User: The target is craniofacial development protein 2-like, from Mytilus.

Target sequence: MPKSLLRVGGWNFRTKYEVGKTAQIEKEMLNYNIDILGISECWWTGYGSVITTNGQKIVYSGRKDNIHREVVAIIMNKQASKALIEWKHIGERLITARFHSKYVKLTLIQSYAPTNEADIETKTDFYEKFRSVMEGVHTHDVALVNGDLNAKVGR

Starting binder: MNLFEIEEINFKDGKPIIKFKSGQKIEILYKPDDDKSYKIEKKFDEKSLTLTITYKKSDGKTLRFTITIEKPEDPDLIISLIKAEELN

Folding the sequences together gives this model.
Amino acid sequence: MPKSLLRVGGWNFRTKYEVGKTAQIEKEMLNYNIDILGISECWWTGYGSVITTNGQKIVYSGRKDNIHREVVAIIMNKQASKALIEWKHIGERLITARFHSKYVKLTLIQSYAPTNEADIETKTDFYEKFRSVMEGVHTHDVALVNGDLNAKVGR
Amino acid sequence: MNLFEIEEINFKDGKPIIKFKSGQKIEILYKPDDDKSYKIEKKFDEKSLTLTITYKKSDGKTLRFTITIEKPEDPDLIISLIKAEELN
């Protein structure tokens, strides 16, 4: 059943994967009653979806070259997973998911923008894709964009 | 004491963009049929930023969105509460 109130988190992991990180994410989603969590700089490669033993659904979009960097994901609790209309893996920096909710639909756009130091092709490709996603947001949707515009490695 | 650590809030074409000192960004938009049929109200305190968007639909009903931004103690986590109501 669609909810009239959704709790949507945004979390930027700046560190590389460690054992137990998935369990930590699960714990925080429960602690804060988060229905849908967007994550940047996670550790999956390729793209796909999985369902955890606790019934959470994870969709992710990362690099094709098996480098565990520049990955975006969206994690859904069981109820949000049932409300999922569609999701799109757009690249290692951009993933979207659209949900039913009461009276409106919600589109979550999880992004990881390149830094100013990235080459021009990388920046151009990202912003062209981002513009295309924003133009494609359905009329009467609420769109929530999560991102880290300054997600630079180190200093 | 500022739990949000907000660096900047901008409104561009009715689209709030919130930047945090951590470098994280939240952008919220709603695509109405007619841009002239909505209004935006904002309210914030030490613990939350609340945005209320009210849209009058063509059938005469009112749709109201309430978006509340909460910042828990984890420095990298931001929570958005999104509520929709239909008013007669």
């Amino acid at each position: 059943m669609p909810k009239s109130l959704l709790r949507v988190g945004g979390w930027n992991f700046r560190t590389k994967y460690e054992v137990g990180k998935t369990a930590q994410i699960e714990k925080e989603m429960l602690n804060y009653n988060i229905d849908i969590l967007g994550i940047s700089e996670c550790w999956w490669t390729g793209y796909g979806s999985v369902i955890t033993t606790n019934g959470q659904k994870i969709v992710y979009s990362g690099r094709k070259d098996n480098i565990h960097r520049e990955v975006v994901a969206i994690i859904m609790n069981k109820q949000a997973s049932k409300a999922l209309i569609e999701w799109k893996h757009i690249g290692e920096r951009l993933i979207t998911a659209r949900f039913h909710s009461k009276y409106v639909k919600l589109t979550l756009i999880q992004s990881y923008a390149p830094t100013n130091e990235a080459d021009i092709e990388t920046k151009t490709d990202f912003y062209e894709k981002f513009r295309s996603v924003m133009e494609g947001v359905h009329t009467h949707d609420v769109a929530l964009v999560n991102g880290d515009l300054n997600a630079k490695v180190g200093r | 004491m500022n739990l949000f650590e907000i660096e900047e809030i901008n409104f561009k074409d009715g689209k709030p963009i919130i930047k945090f000192k951590s470098g994280q960004k939240i952008e919220i938009l709603y695509k109405p049929d007619d841009d002239k049929s909505y209004k935006i109200e904002k309210k914030f305190d030490e613990k939350s930023l609340t945005l209320t968007i009210t849209y009058k639909k063509s059938d005469g009903k009112t749709l109201r969105f309430t978006i509340t931004i909460e910042k828990p103690e984890d420095p990298d986590l931001i929570i958005s509460l999104i509520k929709a109501e239909e008013l007669n």

Expert: All structures here are modelled, so read every effect on binding as a prediction, not a measurement.

User: With asparagine in place of the binder's Gly23 and arginine in place of Ile26, is the mutant predicted to out-bind the starting design?

Expert: No, it is predicted to fall plainly short. Arg26 gains a hydrogen bond to the target's Asn146, but position 23, on the same binder strand, loses its backbone bond to the target's Leu149. That may shorten the pairing between the chains. The starting design remains the current lead.

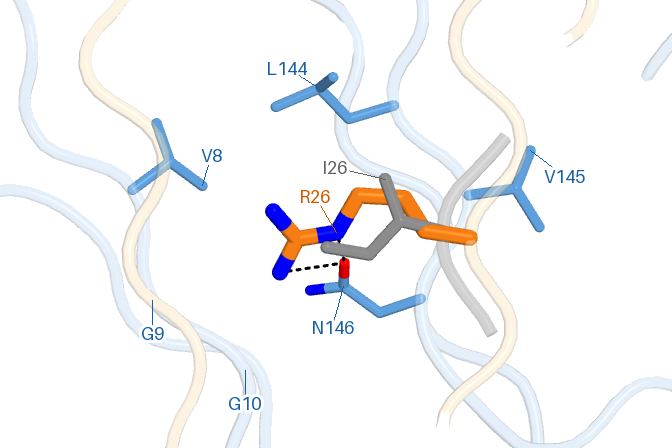
Arginine in place of Ile26 near the target's Val145 and Asn146, with the old side chain gray, the new orange and target residues blue. The close-ups each come from a single predicted structure, whose polar contacts are dashed; only those that persist from model to model count as bonds in the text.

User: How does arginine in place of Gly23, glutamine in place of Ile78 and methionine in place of Ile82 alter predicted recognition?

Expert: Predicted recognition worsens. On the binder's last strand, positions 78 and 82 keep their backbone bonds, and Met82 also reaches the target's Val142. However, Arg23 loses the Leu149 bond, and the binder's Tyr30 loses its hydrogen bond to the target's His140.

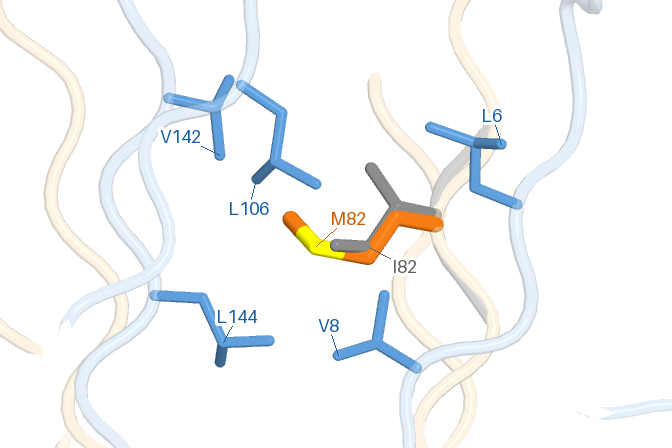
Methionine in place of Ile82, with the target's Leu106, Val142 and Leu144.

User: Take alanine in place of Glu27 and asparagine in place of Asp74. Which should bind more tightly, this mutant or the current lead?

Expert: Neither; they look equivalent in the model, so the lead stays. Ala27 still pairs with the target's Val145, suggesting the acid is dispensable. Loop residue Asn74 only grazes the target's Trp11, but the binder's Asp76 takes up that contact.

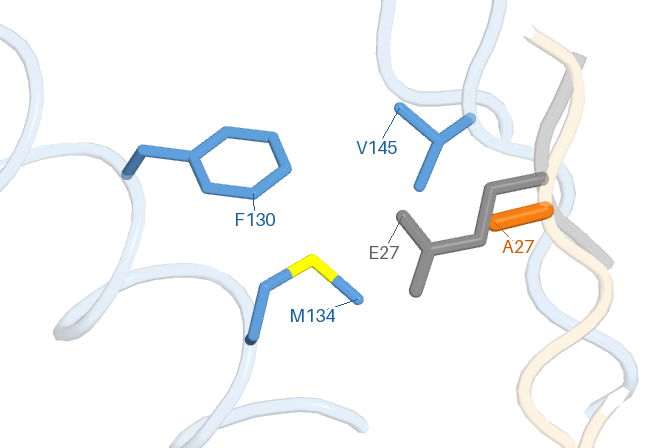
Alanine in place of Glu27, with the target's Phe130, Met134 and Val145.

User: In the model, do isoleucine in place of Glu27, tryptophan in place of Ile79 and isoleucine in place of Ala84 tighten or loosen the complex?

Expert: They loosen the modelled complex. All keep their contacts, and Ile27 adds the target's Val153, but the binder's Gly23 and Tyr30 lose hydrogen bonds. Bulky Trp79, against the target's Arg7, Tyr32 and Ile34, might shift the fit, though it is not isolated.

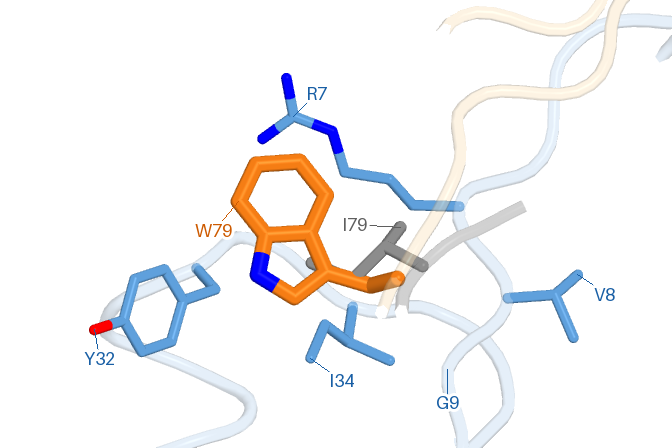
Tryptophan in place of Ile79, with the target's Arg7, Tyr32 and Ile34.

User: Is a mutant with methionine in place of Lys25, glycine in place of Phe65 and valine in place of Glu86 a poorer predicted binder?

Expert: Yes, far poorer in the prediction, and its placement is too uncertain to read new contacts. In the lead, these strand residues meet the target's Leu149, Val104 and Tyr103, respectively. Glycine removes an aromatic ring and favors strands poorly, making it a plausible culprit.

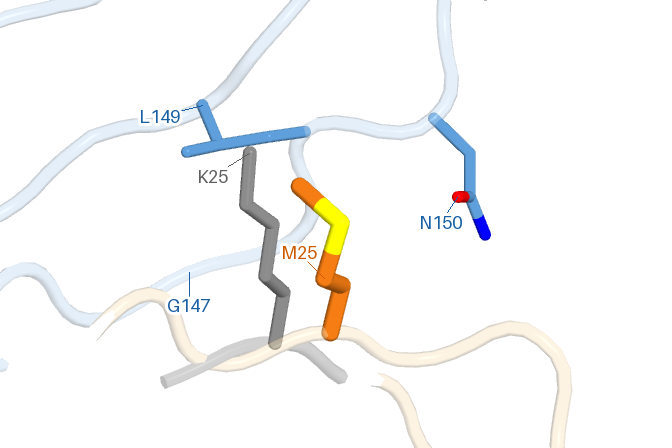
Methionine in place of Lys25, with the target's Gly147, Leu149 and Asn150.

User: Can phenylalanine in place of Lys25 and glutamate in place of Leu81 beat the current lead in predicted binding?

Expert: Yes, predicted binding plainly improves, and this becomes the current lead. Phe25 keeps the backbone bond to the target's Gly147 and spreads its ring across Val145, Asp148 and Leu149. Where leucine merely lay against the target's Arg7, Glu81 forms a salt bridge and also touches Leu5. Broader packing and complementary charge could both contribute.

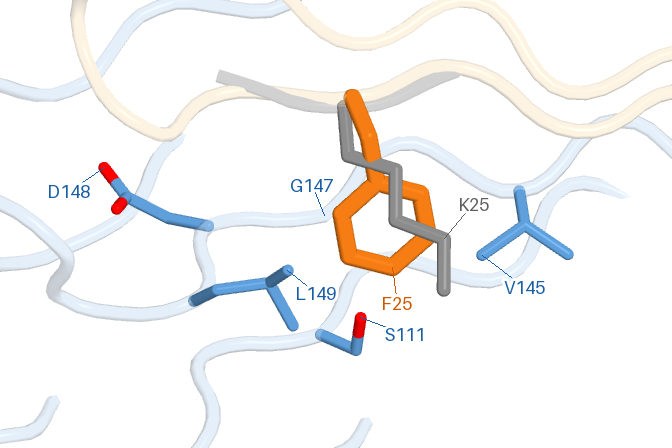
Phenylalanine in place of Lys25, with the target's Val145, Gly147, Asp148 and Leu149.

User: What happens to predicted recognition with arginine in place of Glu70, glutamine in place of Leu77 and methionine in place of Ala84?

Expert: It worsens greatly in the model. Arg70 replaces a salt bridge to the target's Arg7 with a like charge. Polar Gln77 keeps the target's Trp11 but loses Tyr32 and Ile34. Repulsion and lost hydrophobic packing probably outweigh Met84's added contacts.

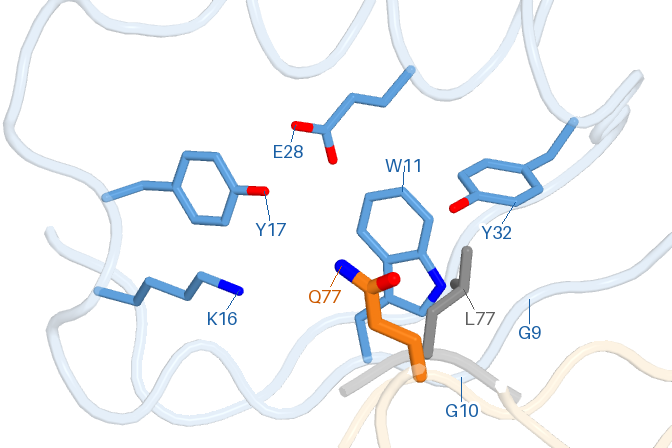
Glutamine in place of Leu77, with the target's Trp11 and Tyr32.

User: Compare the current lead with valine in place of Ile26, isoleucine in place of Glu27 and aspartate in place of Tyr55. Which is predicted to bind more tightly?

Expert: The mutant is, by a clear margin, and it becomes the current lead. Positions 26 and 55 still only brush the target, while Ile27 keeps its hold on the target's Val145, which the binder's Leu29 now touches instead of Phe25. Isoleucine suits a strand and a nonpolar neighbor, but the contacts do not really explain the gain.

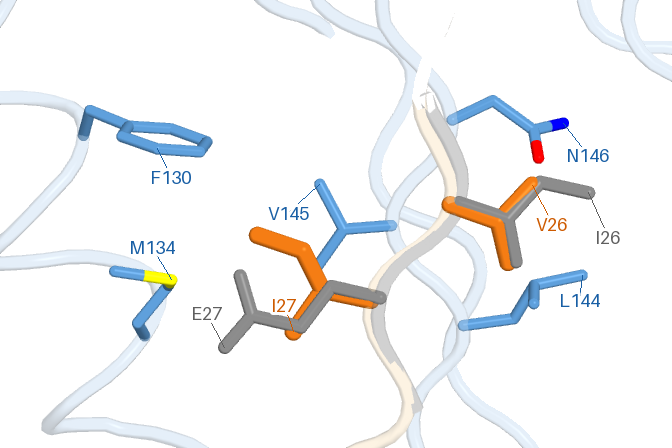
Isoleucine in place of Glu27 and valine in place of Ile26, with the target's Leu144, Val145 and Asn146.

User: Do aspartate in place of Glu73 and asparagine in place of Asp74 tighten or loosen the modelled complex?

Expert: Neither; its predicted strength is about the same, so neither is kept. Asp73 just skims the target's Tyr32, and Asn74 again eases away from Trp11. These loop positions seem peripheral.

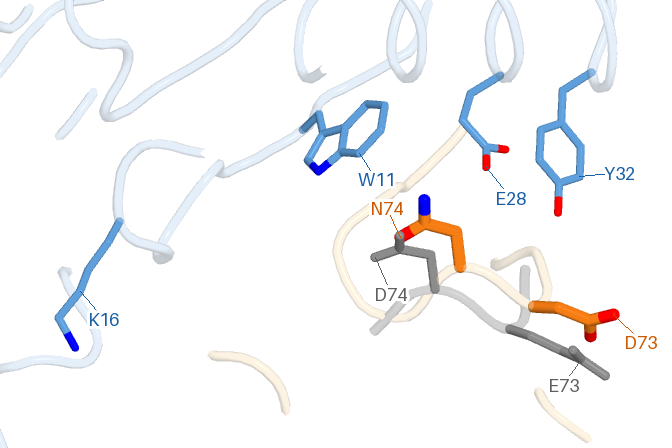
Asparagine in place of Asp74 and aspartate in place of Glu73, with the target's Trp11, Glu28 and Tyr32.

User: Does asparagine in place of Asp74 with glutamate in place of Lys83 make a poorer predicted binder?

Expert: No, an equivalent one in the model. Glu83 keeps touching the target's Leu5 and adds a salt bridge to Lys3, while Asn74 behaves as before. An exposed charge pair may gain little over contact with water.

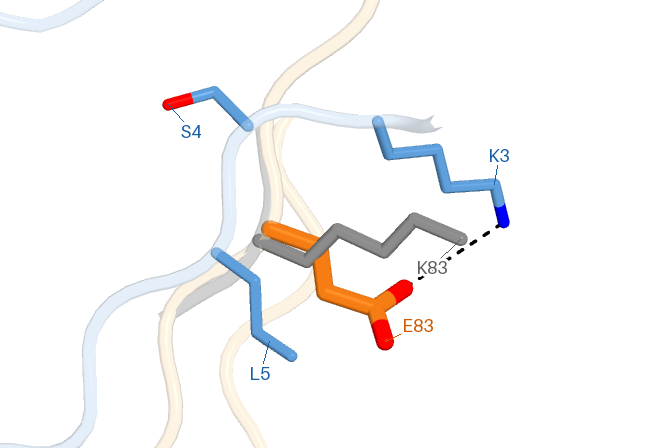
Glutamate in place of Lys83, with the target's Lys3 and Leu5.

User: With tyrosine in place of Glu8 and leucine in place of Asp76, is the mutant expected to out-bind the current lead?

Expert: No, the prediction is a tie. Position 8 makes no lasting target contact either way. Leu76 adds the target's Arg14 and retains the backbone bond to Asn12, which needs no particular side chain.

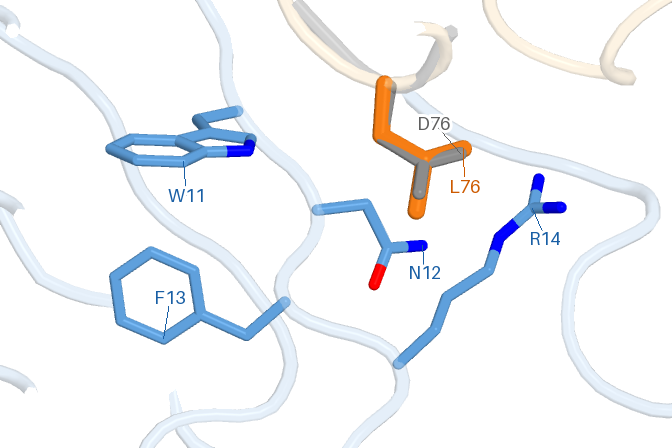
Leucine in place of Asp76, with the target's Asn12 and Arg14.

User: How is predicted recognition affected by methionine in place of Gln24, phenylalanine in place of Glu70 and valine in place of Ile82?

Expert: It is essentially unchanged in the model. Met24 moves from the target's Asp148 to Trp11 and Asn12, smaller Val82 loses Leu106, and Phe70 gives up the Arg7 salt bridge. That bridge may be expendable while the binder's Glu81 is present.

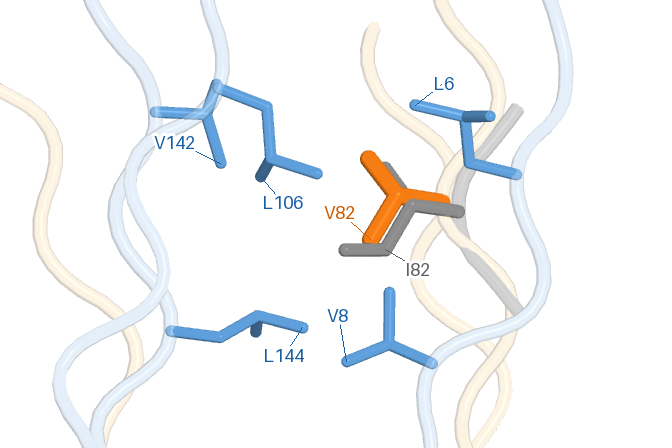
Valine in place of Ile82, with the target's Leu6, Leu106 and Leu144.

User: Which should bind more tightly, the current lead or tyrosine in place of Gly23, leucine in place of Ile78 and phenylalanine in place of Ala84?

Expert: The lead is predicted to, plainly. All three keep their backbone bonds, and Phe84 trades the target's Tyr103 for Ser101, Val104 and Val142. But the binder's Lys31 loses hydrogen bonds to the target's Glu135 and His140, suggesting an indirect disturbance of that loop.

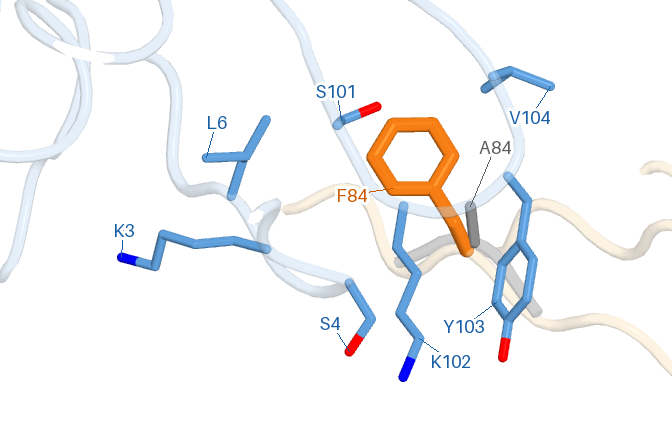
Phenylalanine in place of Ala84, with the target's Ser101, Tyr103 and Val104.

User: Is the modelled complex tighter or looser with asparagine in place of Ser22, asparagine in place of Leu29 and leucine in place of Ile79?

Expert: Neither; predicted binding holds about level. Position 22 stays marginal, and Leu79 still covers the target's Tyr32 and Ile34. Asn29 sheds packing against the target's Ala143 and Val145 but keeps its backbone bond, which may matter more.

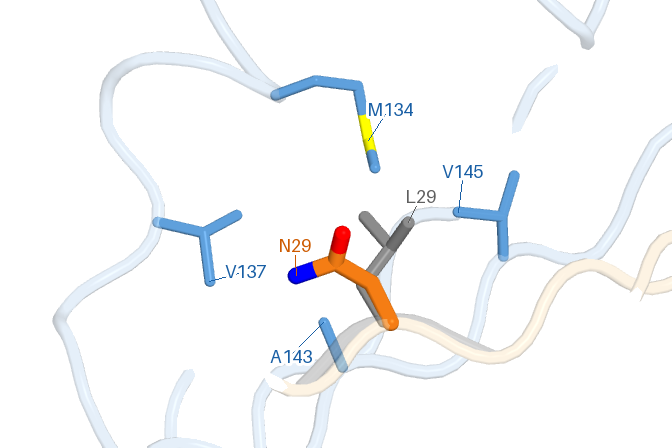
Asparagine in place of Leu29, with the target's Met134, Ala143 and Val145.

User: Do methionine in place of Glu81 and phenylalanine in place of Ala84 give a poorer predicted binder?

Expert: No, the model rates it equivalent. Met81 loses the salt bridge but still lies against the target's Leu5 and Arg7, and Phe84 repeats its broader contacts. Either these effects cancel or both are small.

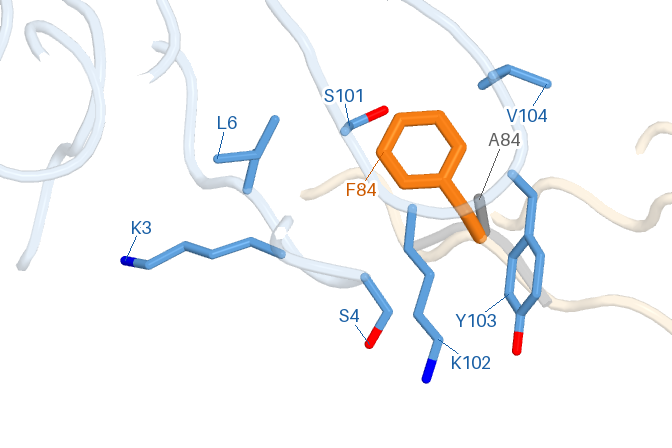
Phenylalanine in place of Ala84, with the target's Ser4, Ser101 and Val104.

User: Which design is best overall?

Expert: The current lead, carrying Phe25, Val26, Ile27, Asp55 and Glu81. It is predicted to bind far better than the start, with a confidently modelled interface.

Final binder: MNLFEIEEINFKDGKPIIKFKSGQFVIILYKPDDDKSYKIEKKFDEKSLTLTITDKKSDGKTLRFTITIEKPEDPDLIISEIKAEELN

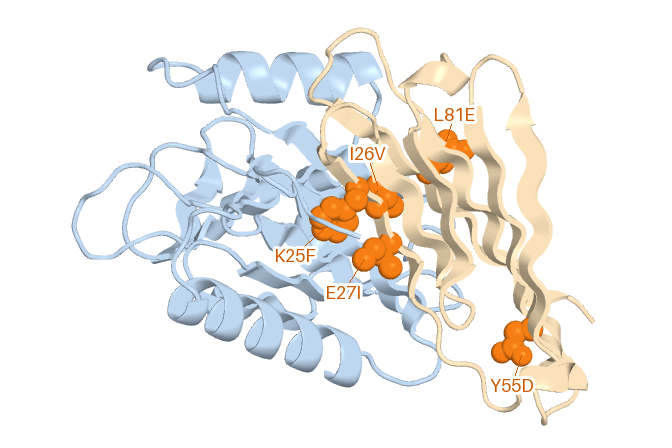
The final complex, with the target pale blue, the binder pale orange and the side chains that differ from the start as orange spheres.

User: What does this target want from a binder?

Expert: The predictions favor two binder strands held by backbone hydrogen bonds. Positions 23 to 29 pair with the target from Leu149 to Ala143, and positions 76 to 84 from Asn12 to Ser4. The binder's Lys31 secures the loop around the target's His140.

For binder side chains, they favor an aromatic at 25, nonpolar residues at 27, 65, 77, 79 and 82, and an acid at 70 or 81 facing the target's Arg7. Positions 73, 74, 76 and 83 look tolerant.

They argue against replacing Gly23, or using glycine at 65, a positive charge at 70, a polar residue at 77 or tryptophan at 79. Every mutant combines mutations, so these preferences remain inferences.